Scientist: The target is shikimate kinase from Bacteroidota: MKIHFALTGFMGSGKTTIGKIIAQKSNVPFIDLDEYIEQRENKTINEIFLNGENYFRALETRYLKEILETPQSTVIALGGGTVCFNNNLQLIRQHAWLIALLPEITILTERLWKEKDKRPLLKNITSKDELAAFIEKKLKERMPFYMQADWIVS

The starting minibinder is: MRRRRRRRRRREVEVEILRERGGRRRREREVVELEYDEDDDVTEEDLKKAAKLAIAKQEFRARGAGRSSLPEFLLLLFLLFGDRRRRR

In silico complex, binder last:
Amino acid sequence: MKIHFALTGFMGSGKTTIGKIIAQKSNVPFIDLDEYIEQRENKTINEIFLNGENYFRALETRYLKEILETPQSTVIALGGGTVCFNNNLQLIRQHAWLIALLPEITILTERLWKEKDKRPLLKNITSKDELAAFIEKKLKERMPFYMQADWIVS
Amino acid sequence: MRRRRRRRRRREVEVEILRERGGRRRREREVVELEYDEDDDVTEEDLKKAAKLAIAKQEFRARGAGRSSLPEFLLLLFLLFGDRRRRR
Repeated sequence: MKIHFALTGFMGSGKTTIGKIIAQKSNVPFIDLDEYIEQRENKTINEIFLNGENYFRALETRYLKEILETPQSTVIALGGGTVCFNNNLQLIRQHAWLIALLPEITILTERLWKEKDKRPLLKNITSKDELAAFIEKKLKERMPFYMQADWIVS
Repeated sequence: MRRRRRRRRRREVEVEILRERGGRRRREREVVELEYDEDDDVTEEDLKKAAKLAIAKQEFRARGAGRSSLPEFLLLLFLLFGDRRRRR
């Protein structure tokens, strides 16, 4: 039974922004999965990653399942890589409508350029052209998973 | 020191939806009031997407989710967004 609304997409796609608005309008809880993990672990995502990515991904799947198995309808903003690991995509689609937000790469580039200094992965990028190439490479790796969403919004 | 108040902005967002009336599809305008944190970087395109997804979620819930869920939800999304990459 699909009672949740889950948003996936690359960083800068609007998952959290759009998800908050949908949840507010629908009068249901909004959950950002990364923030949920941080609150439950009382650690930042970066601190959790000190124990390795496999450790983080196990926690991610555990908390994802916890949220999805609640009987309360929620809107969930997933991490950018959540759908790519641990068969999470199938788990999500069993409990939620999965919507992928895939704006044009030029839009992603403009948004992430404004936030460049706030994101560790982007600090060393010195031009918009370099940023667009980085986004294109990472998006290409993840696209096979995003394309498995129930609906794709561009 | 910490911020004590979240400032909120309200917008009326007009979207077009294809609806079937008497067996014929018609473009109808629907106005949705959305509320969001002023500090969030919210674009006009974000607002349009959020409005359409909110309509789809609300209308799907009203129809009794879980009866014939996937085709009806996809139809609502098609009526709101038009041709999407899932249509084959």

Where does it sit?

Colleague: The binder's second strand and first helix cover the target's helical stretch from Thr17 to Ser26. Its two helices also lie against target strand residues, including Phe5, Trp97 and Trp151. Every structure and outcome here is computed, with no experimental confirmation.

Scientist: Take D46N/A50V. Binder Asp46 packs on target Ile18 and forms a salt bridge with Arg111, while binder Ala50 sits against target Ile21. Better, worse or a tie?

Colleague: Far worse, by prediction, with no reliable bound arrangement. Asparagine gives up the charge and valine may crowd Ile21, but either could be responsible.

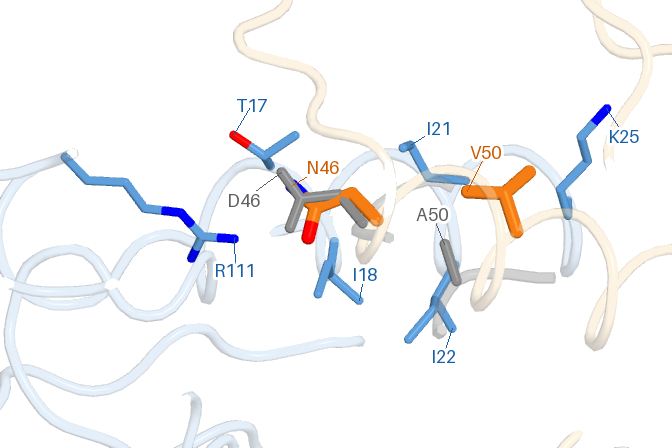
D46N/A50V near target Ile18, Ile21 and Arg111, with old side chains gray, new ones orange and target residues blue. These views use one predicted model apiece and draw its polar contacts as dashes; the text counts only contacts that most of the models share.

Scientist: Binder Phe73 packs on target Phe5, Trp97 and Ile99, and Phe78 grazes target Trp151. Would you expect F73W/F78M to loosen the hold?

Colleague: Yes, the predicted hold loosens greatly. Met78 packs on Trp151, but Trp73 keeps only Phe5 and Trp97. The larger ring may fit poorly, though neither edit is tested alone.

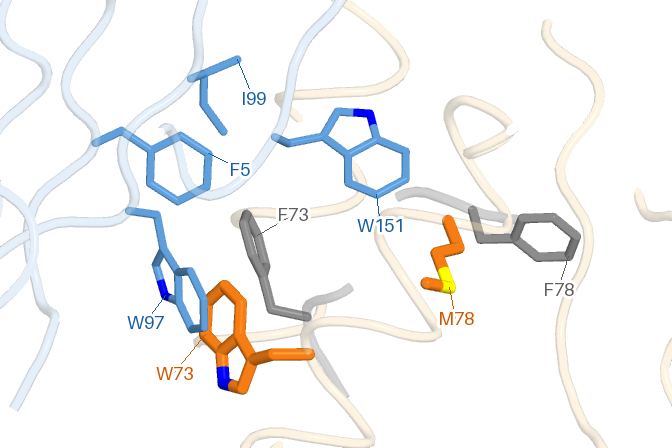
F73W/F78M with target Phe5, Trp97, Ile99 and Trp151.

Scientist: Binder Lys49 lies against target Ile18 and Val153, and Arg86 brushes target Met147. Is K49H/R86W a good or bad idea?

Colleague: Bad idea: predicted binding drops sharply, and the binder's placement becomes uncertain. Histidine may be a poor substitute for lysine's flexible carbon chain, but there are no dependable contacts to judge by.

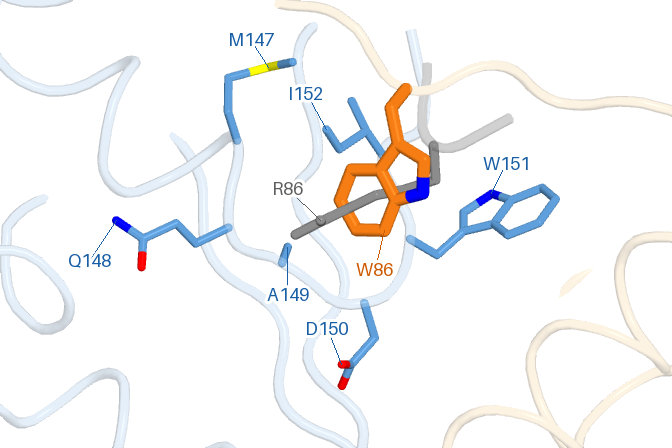
R86W beside target residues Met147 to Ile152.

Scientist: Binder Lys57, in the first helix, packs on target Phe5 and Ser26. How would you tag K57L?

Colleague: Better, in the prediction, so it becomes the working design. Leucine keeps both contacts. Binder Ala54 gains target Ile22, and binder Gln58 packs on target Ser26 and hydrogen-bonds to the Lys25 backbone. Removing a charge beside Phe5 probably lets the helix settle more snugly.

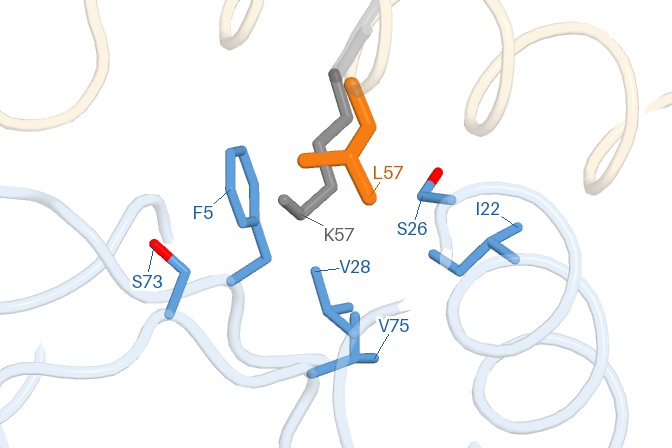
K57L with target Phe5, Ile22 and Ser26.

Scientist: Binder loop residue Asp41 only skims target Thr17, Arg111 and Lys114. Does D41E loosen the hold?

Colleague: No, the computed hold is about the same, and Asp41 stays. Glu41 skims Thr17 and Lys114. Binder Glu35 gains target Gln24, and binder Lys49 hydrogen-bonds to the target's Ser154 backbone, without evident benefit. Keeping the charge at this peripheral spot probably changes little.

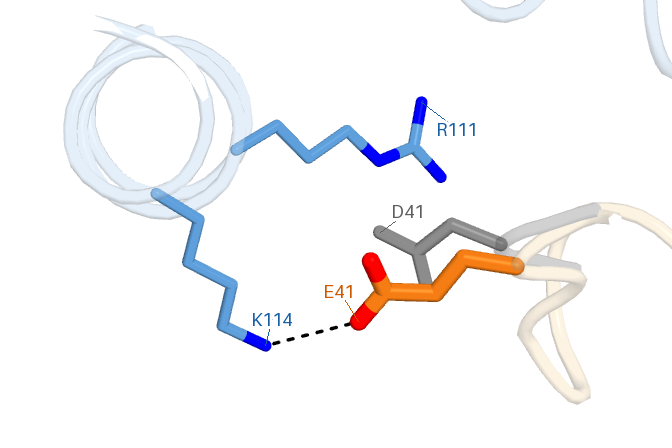
D41E near target Arg111 and Lys114.

Scientist: Binder Lys49 still meets target Ile18 and Val153, and Phe73 meets target Phe5, Trp97 and Ile99. Is K49F/F73Y a good idea?

Colleague: A bad one, with much weaker predicted binding. Phe49 adds target Leu101, but Tyr73 trades Phe5 and Ile99 for Asp150, and binder Leu74 leaves target Trp151. The hydroxyl may displace the second helix, although Phe49 could share the blame.

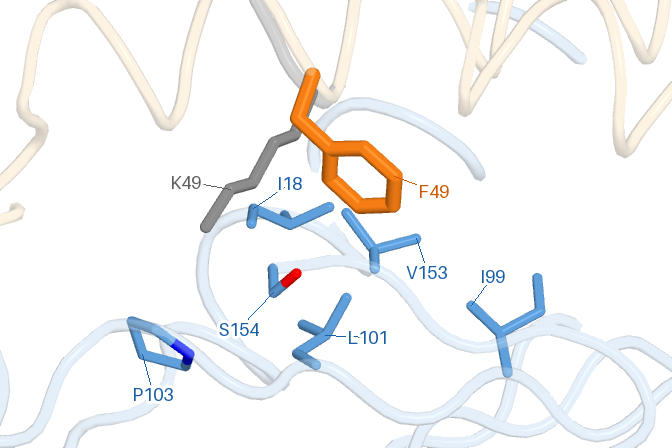
K49F with target Ile18, Leu101 and Val153.

Scientist: Binder Leu57 packs on target Phe5 and Ser26, and Arg85 on target Ile152. What tag does L57K/R85K get?

Colleague: Worse, as modelled. Lys57 keeps both partners, but the contacts that binder Ala54 and Gln58 gained with leucine disappear. Lys85 finds no lasting partner. This fits a preference for leucine at 57, though the tail edit may contribute.

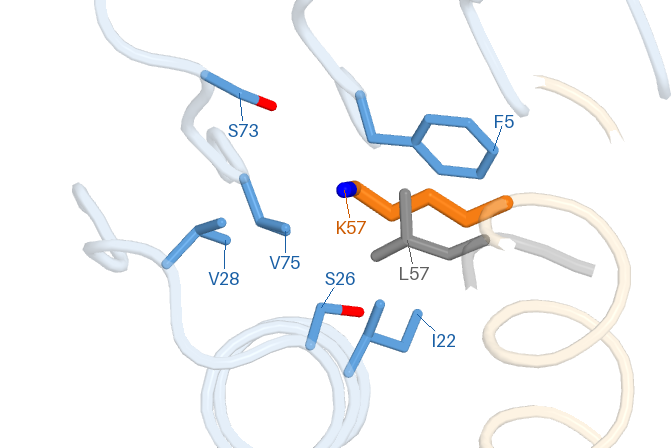
L57K with target Phe5, Ile22 and Ser26.

Scientist: Binder strand residue Leu34 rests on target Ile21 and Lys25, with Arg85 still on target Ile152. Would L34Y/R85K weaken the grip?

Colleague: Yes, the predicted grip is far weaker. Tyr34 keeps only Ile21, and Lys85 just grazes target Ser154. Despite new contacts from the first helix, binder Arg8, Glu33 and Glu35 lose hydrogen bonds to target Gln24 and Lys25. The bulky ring may lever the strands away, but its effect isn't isolated.

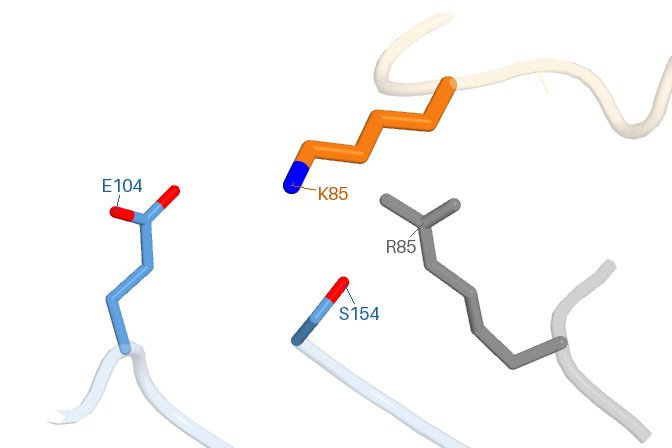
R85K near target Glu104 and Ser154, with the old binder laid onto the new pose.

Scientist: Binder Arg61 packs on target Val28 and hydrogen-bonds to the Ser26 backbone, while Leu77 lies on target Trp151. Good or bad idea, R61E/L77M?

Colleague: Good idea: predicted affinity rises, and both edits enter the working design. Glu61 keeps Val28 and forms a salt bridge with target Lys2, while Met77 stays on Trp151. Binder Val42, Leu57 and Gln58 gain packing on the target helix, though binder Phe60 loses target Phe5. Charge pairing or methionine's flexibility could explain the gain.

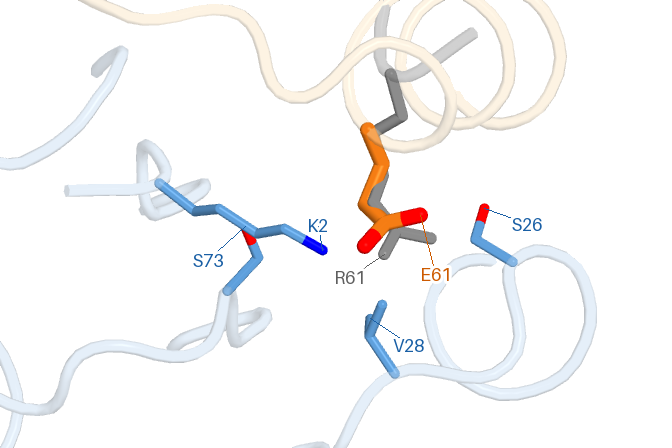
R61E with target Lys2, Ser26 and Val28.

Scientist: Binder Phe60 packs on target Trp97, and loop residue Ala65 makes a backbone hydrogen bond with target Ile3. Your tag for F60L/A65I?

Colleague: Better, by prediction, and both carry forward. Leu60 packs on Ile3 and Phe5, and Ile65 makes a backbone hydrogen bond to Trp97. Binder Ala56 gains Phe5, while Leu57 and Glu61 gain Ile3. Closer seating on these hydrophobic residues seems to outweigh some lost packing on the target helix and the broken salt bridge between binder Asp40 and target Lys20. The credit can't be divided.

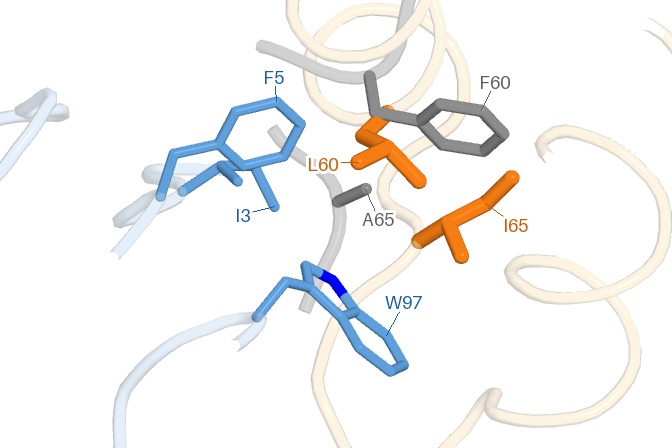
F60L/A65I with target Ile3, Phe5 and Trp97.

Scientist: Binder loop residue Arg67 packs on target Arg93, Ala96 and Trp97, hydrogen-bonds to the backbones of the first two, and pairs with Asp150. Binder Phe78 grazes target Trp151. Should R67P/F78Y loosen the hold?

Colleague: No, the modelled hold is essentially unchanged, so neither is kept. Pro67 packs on target Gln94, His95 and Ala96, and Tyr78 still only grazes Trp151. Losing arginine's bonds may be offset by removing its repulsion with Arg93.

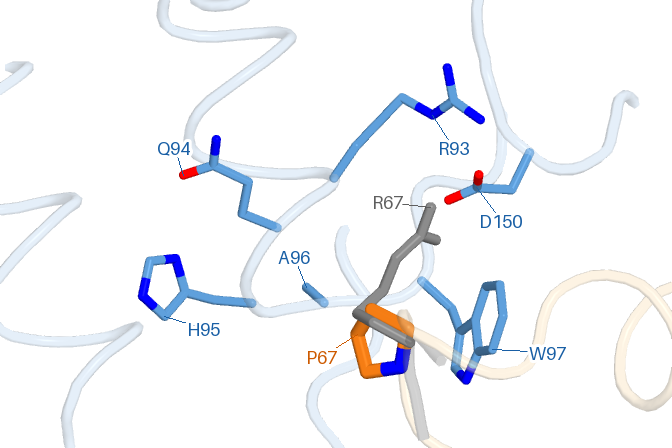
R67P with target Arg93 to Trp97 and Asp150.

Scientist: Binder Ala50 sits against target Ile21. Is A50E alone a good or bad idea?

Colleague: Bad idea: predicted binding falls steeply, leaving no trustworthy pose. Glutamate probably forces bulk and charge into a tight hydrophobic spot. The earlier valine variant also fits a need for something small.

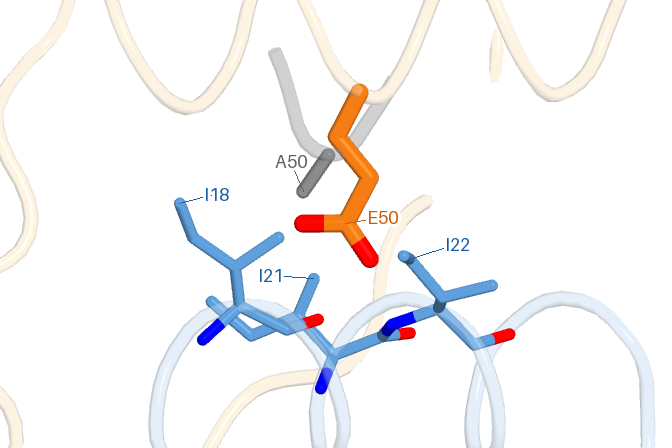
A50E near target Ile18, Ile21 and Ile22, with the variant laid onto the earlier design's pose.

Scientist: Binder Lys49 packs on target Ile18 and Val153. Binder Glu61 now packs on target Ile3 and hydrogen-bonds to Ser73. How does K49I/E61R rate?

Colleague: A predicted tie, so the working design stands. Ile49 keeps both partners. Arg61 packs on Ile3, Val28 and Ser73 and regains its bond to the Ser26 backbone. Unless the edits cancel, neither position seems to need a particular charge.

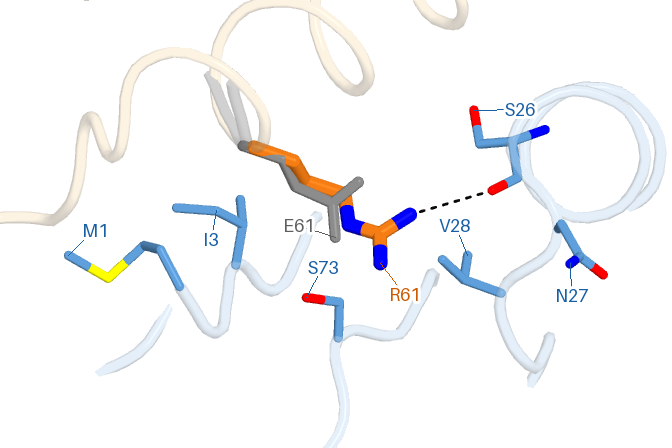
E61R with target Ile3, Ser26, Val28 and Ser73.

Scientist: Binder Arg67 has those same contacts around target Arg93 and Asp150, while Arg84 has no regular partner. Would R67P/R84E loosen things?

Colleague: No, predicted binding stays level, and neither is adopted. Pro67 again meets target Gln94, His95 and Ala96, and Glu84 remains unengaged. Seeing this with different companion edits suggests Arg67 is replaceable.

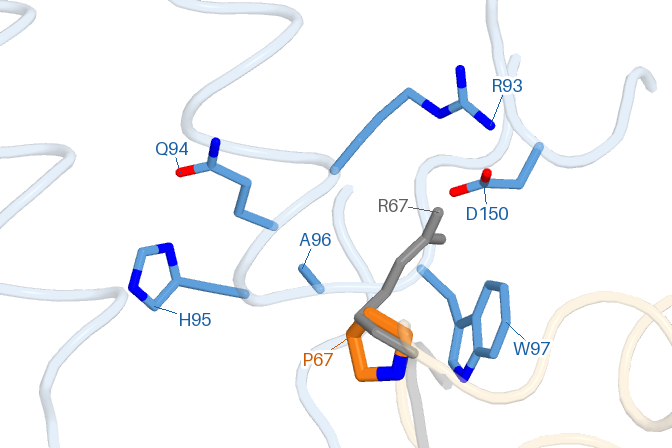
R67P beside target Arg93 to Trp97 and Asp150.

Scientist: Binder strand residue Tyr36 packs on target Ile21, and Phe73 now lies on target Trp97, Asp150 and Trp151. Is Y36F/F73Y a good move?

Colleague: A bad one: computed binding drops heavily. Phe36 keeps Ile21, but Tyr73 merely brushes Trp151, and binder Arg67 loses its packing on target Ala96. Suspicion again falls on the hydroxyl at 73, although removing the one at 36 could matter.

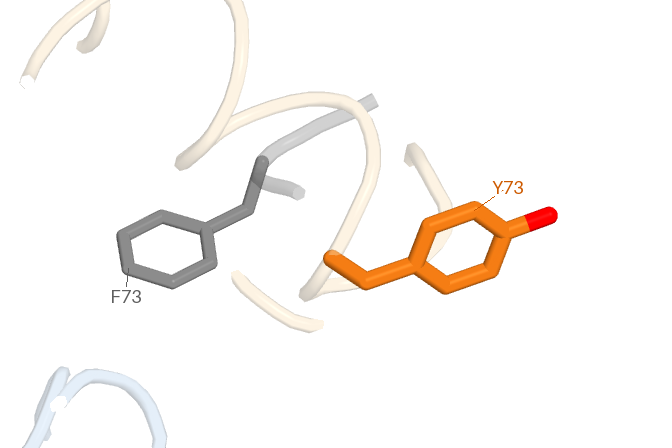
F73Y with the old binder laid onto the new pose and no target residue near enough to draw.

Scientist: Binder Val42 packs on target Thr17, and Leu70 on target Trp97. Better, worse or tied for V42Q/L70F?

Colleague: Worse, the prediction says. Gln42 hardly reaches Thr17, while Phe70 keeps Trp97 and adds Asp150. Binder Arg67 gains target Ile3, but binder Leu57 and Leu60 lose it, and Ala56 loses target Phe5. Either edit might unseat the first helix.

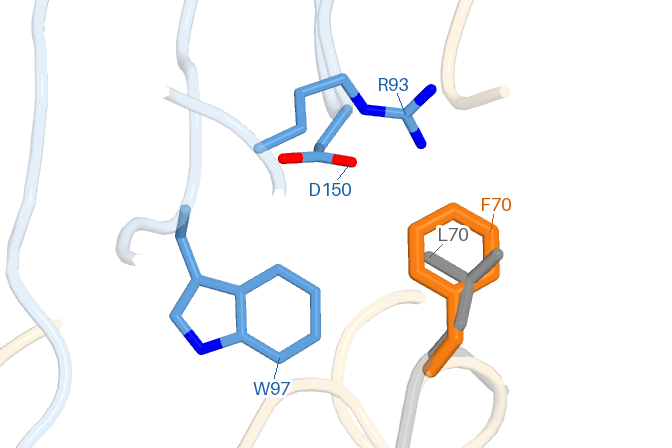
L70F with target Arg93, Trp97 and Asp150.

Scientist: Binder Leu34 rests on target Ile21 and Lys25, and loop residue Gly66 skims target Met1, Ile3 and Trp97. Do you expect L34E/G66Y to loosen the hold?

Colleague: Yes, it is predicted to loosen greatly. Glu34 keeps Lys25 but loses Ile21, Tyr66 packs on Met1, and binder Arg67 loses its packing on target Ala96. Glutamate may suit the hydrophobic surface poorly, or the loop may need glycine's flexibility.

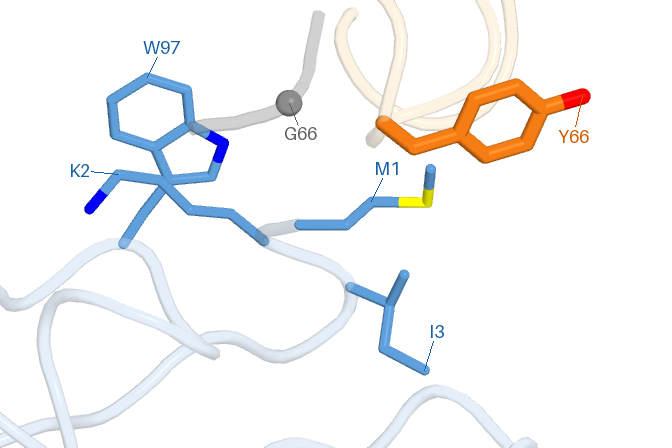
G66Y with target Met1, Lys2, Ile3 and Trp97.

Scientist: Which design comes out best overall?

Colleague: The one carrying K57L/F60L/R61E/A65I/L77M, predicted to bind far better than the start, with a confidently modelled interface: MRRRRRRRRRREVEVEILRERGGRRRREREVVELEYDEDDDVTEEDLKKAAKLAIALQELEARGIGRSSLPEFLLLMFLLFGDRRRRR

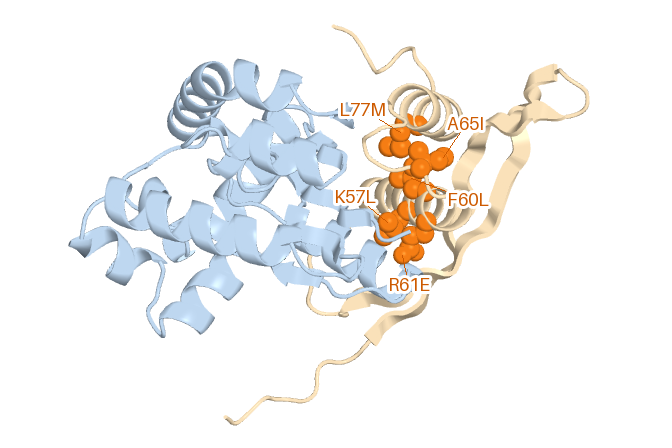
The whole final complex, target pale blue and binder pale orange, with side chains that differ from the start as orange spheres.

Scientist: So what does this target want from a binder?

Colleague: The predictions favor closely fitted hydrophobic side chains. On the target helix, that means binder Leu34, Tyr36 and a small Ala50 against Ile21, with Leu53 and Ala54 against Ile22. Binder Leu57 and Leu60 cover target Ile3 and Phe5, and leucine at 57 is the clearest single gain. Binder Leu70, Phe73, Leu74, Met77 and Phe81 cover the target's Trp97 and Trp151 patch. Binder Asp46 supplies an acid for target Arg111, though its value is never isolated.

Binder positions 41, 61 and 67 look more tolerant, and 49 seems to accept lysine or isoleucine. The predictions argue most directly against glutamate at 50. On evidence from paired edits, they also disfavor rings at 49, tyrosine or glutamate at 34, and anything larger than phenylalanine at 73.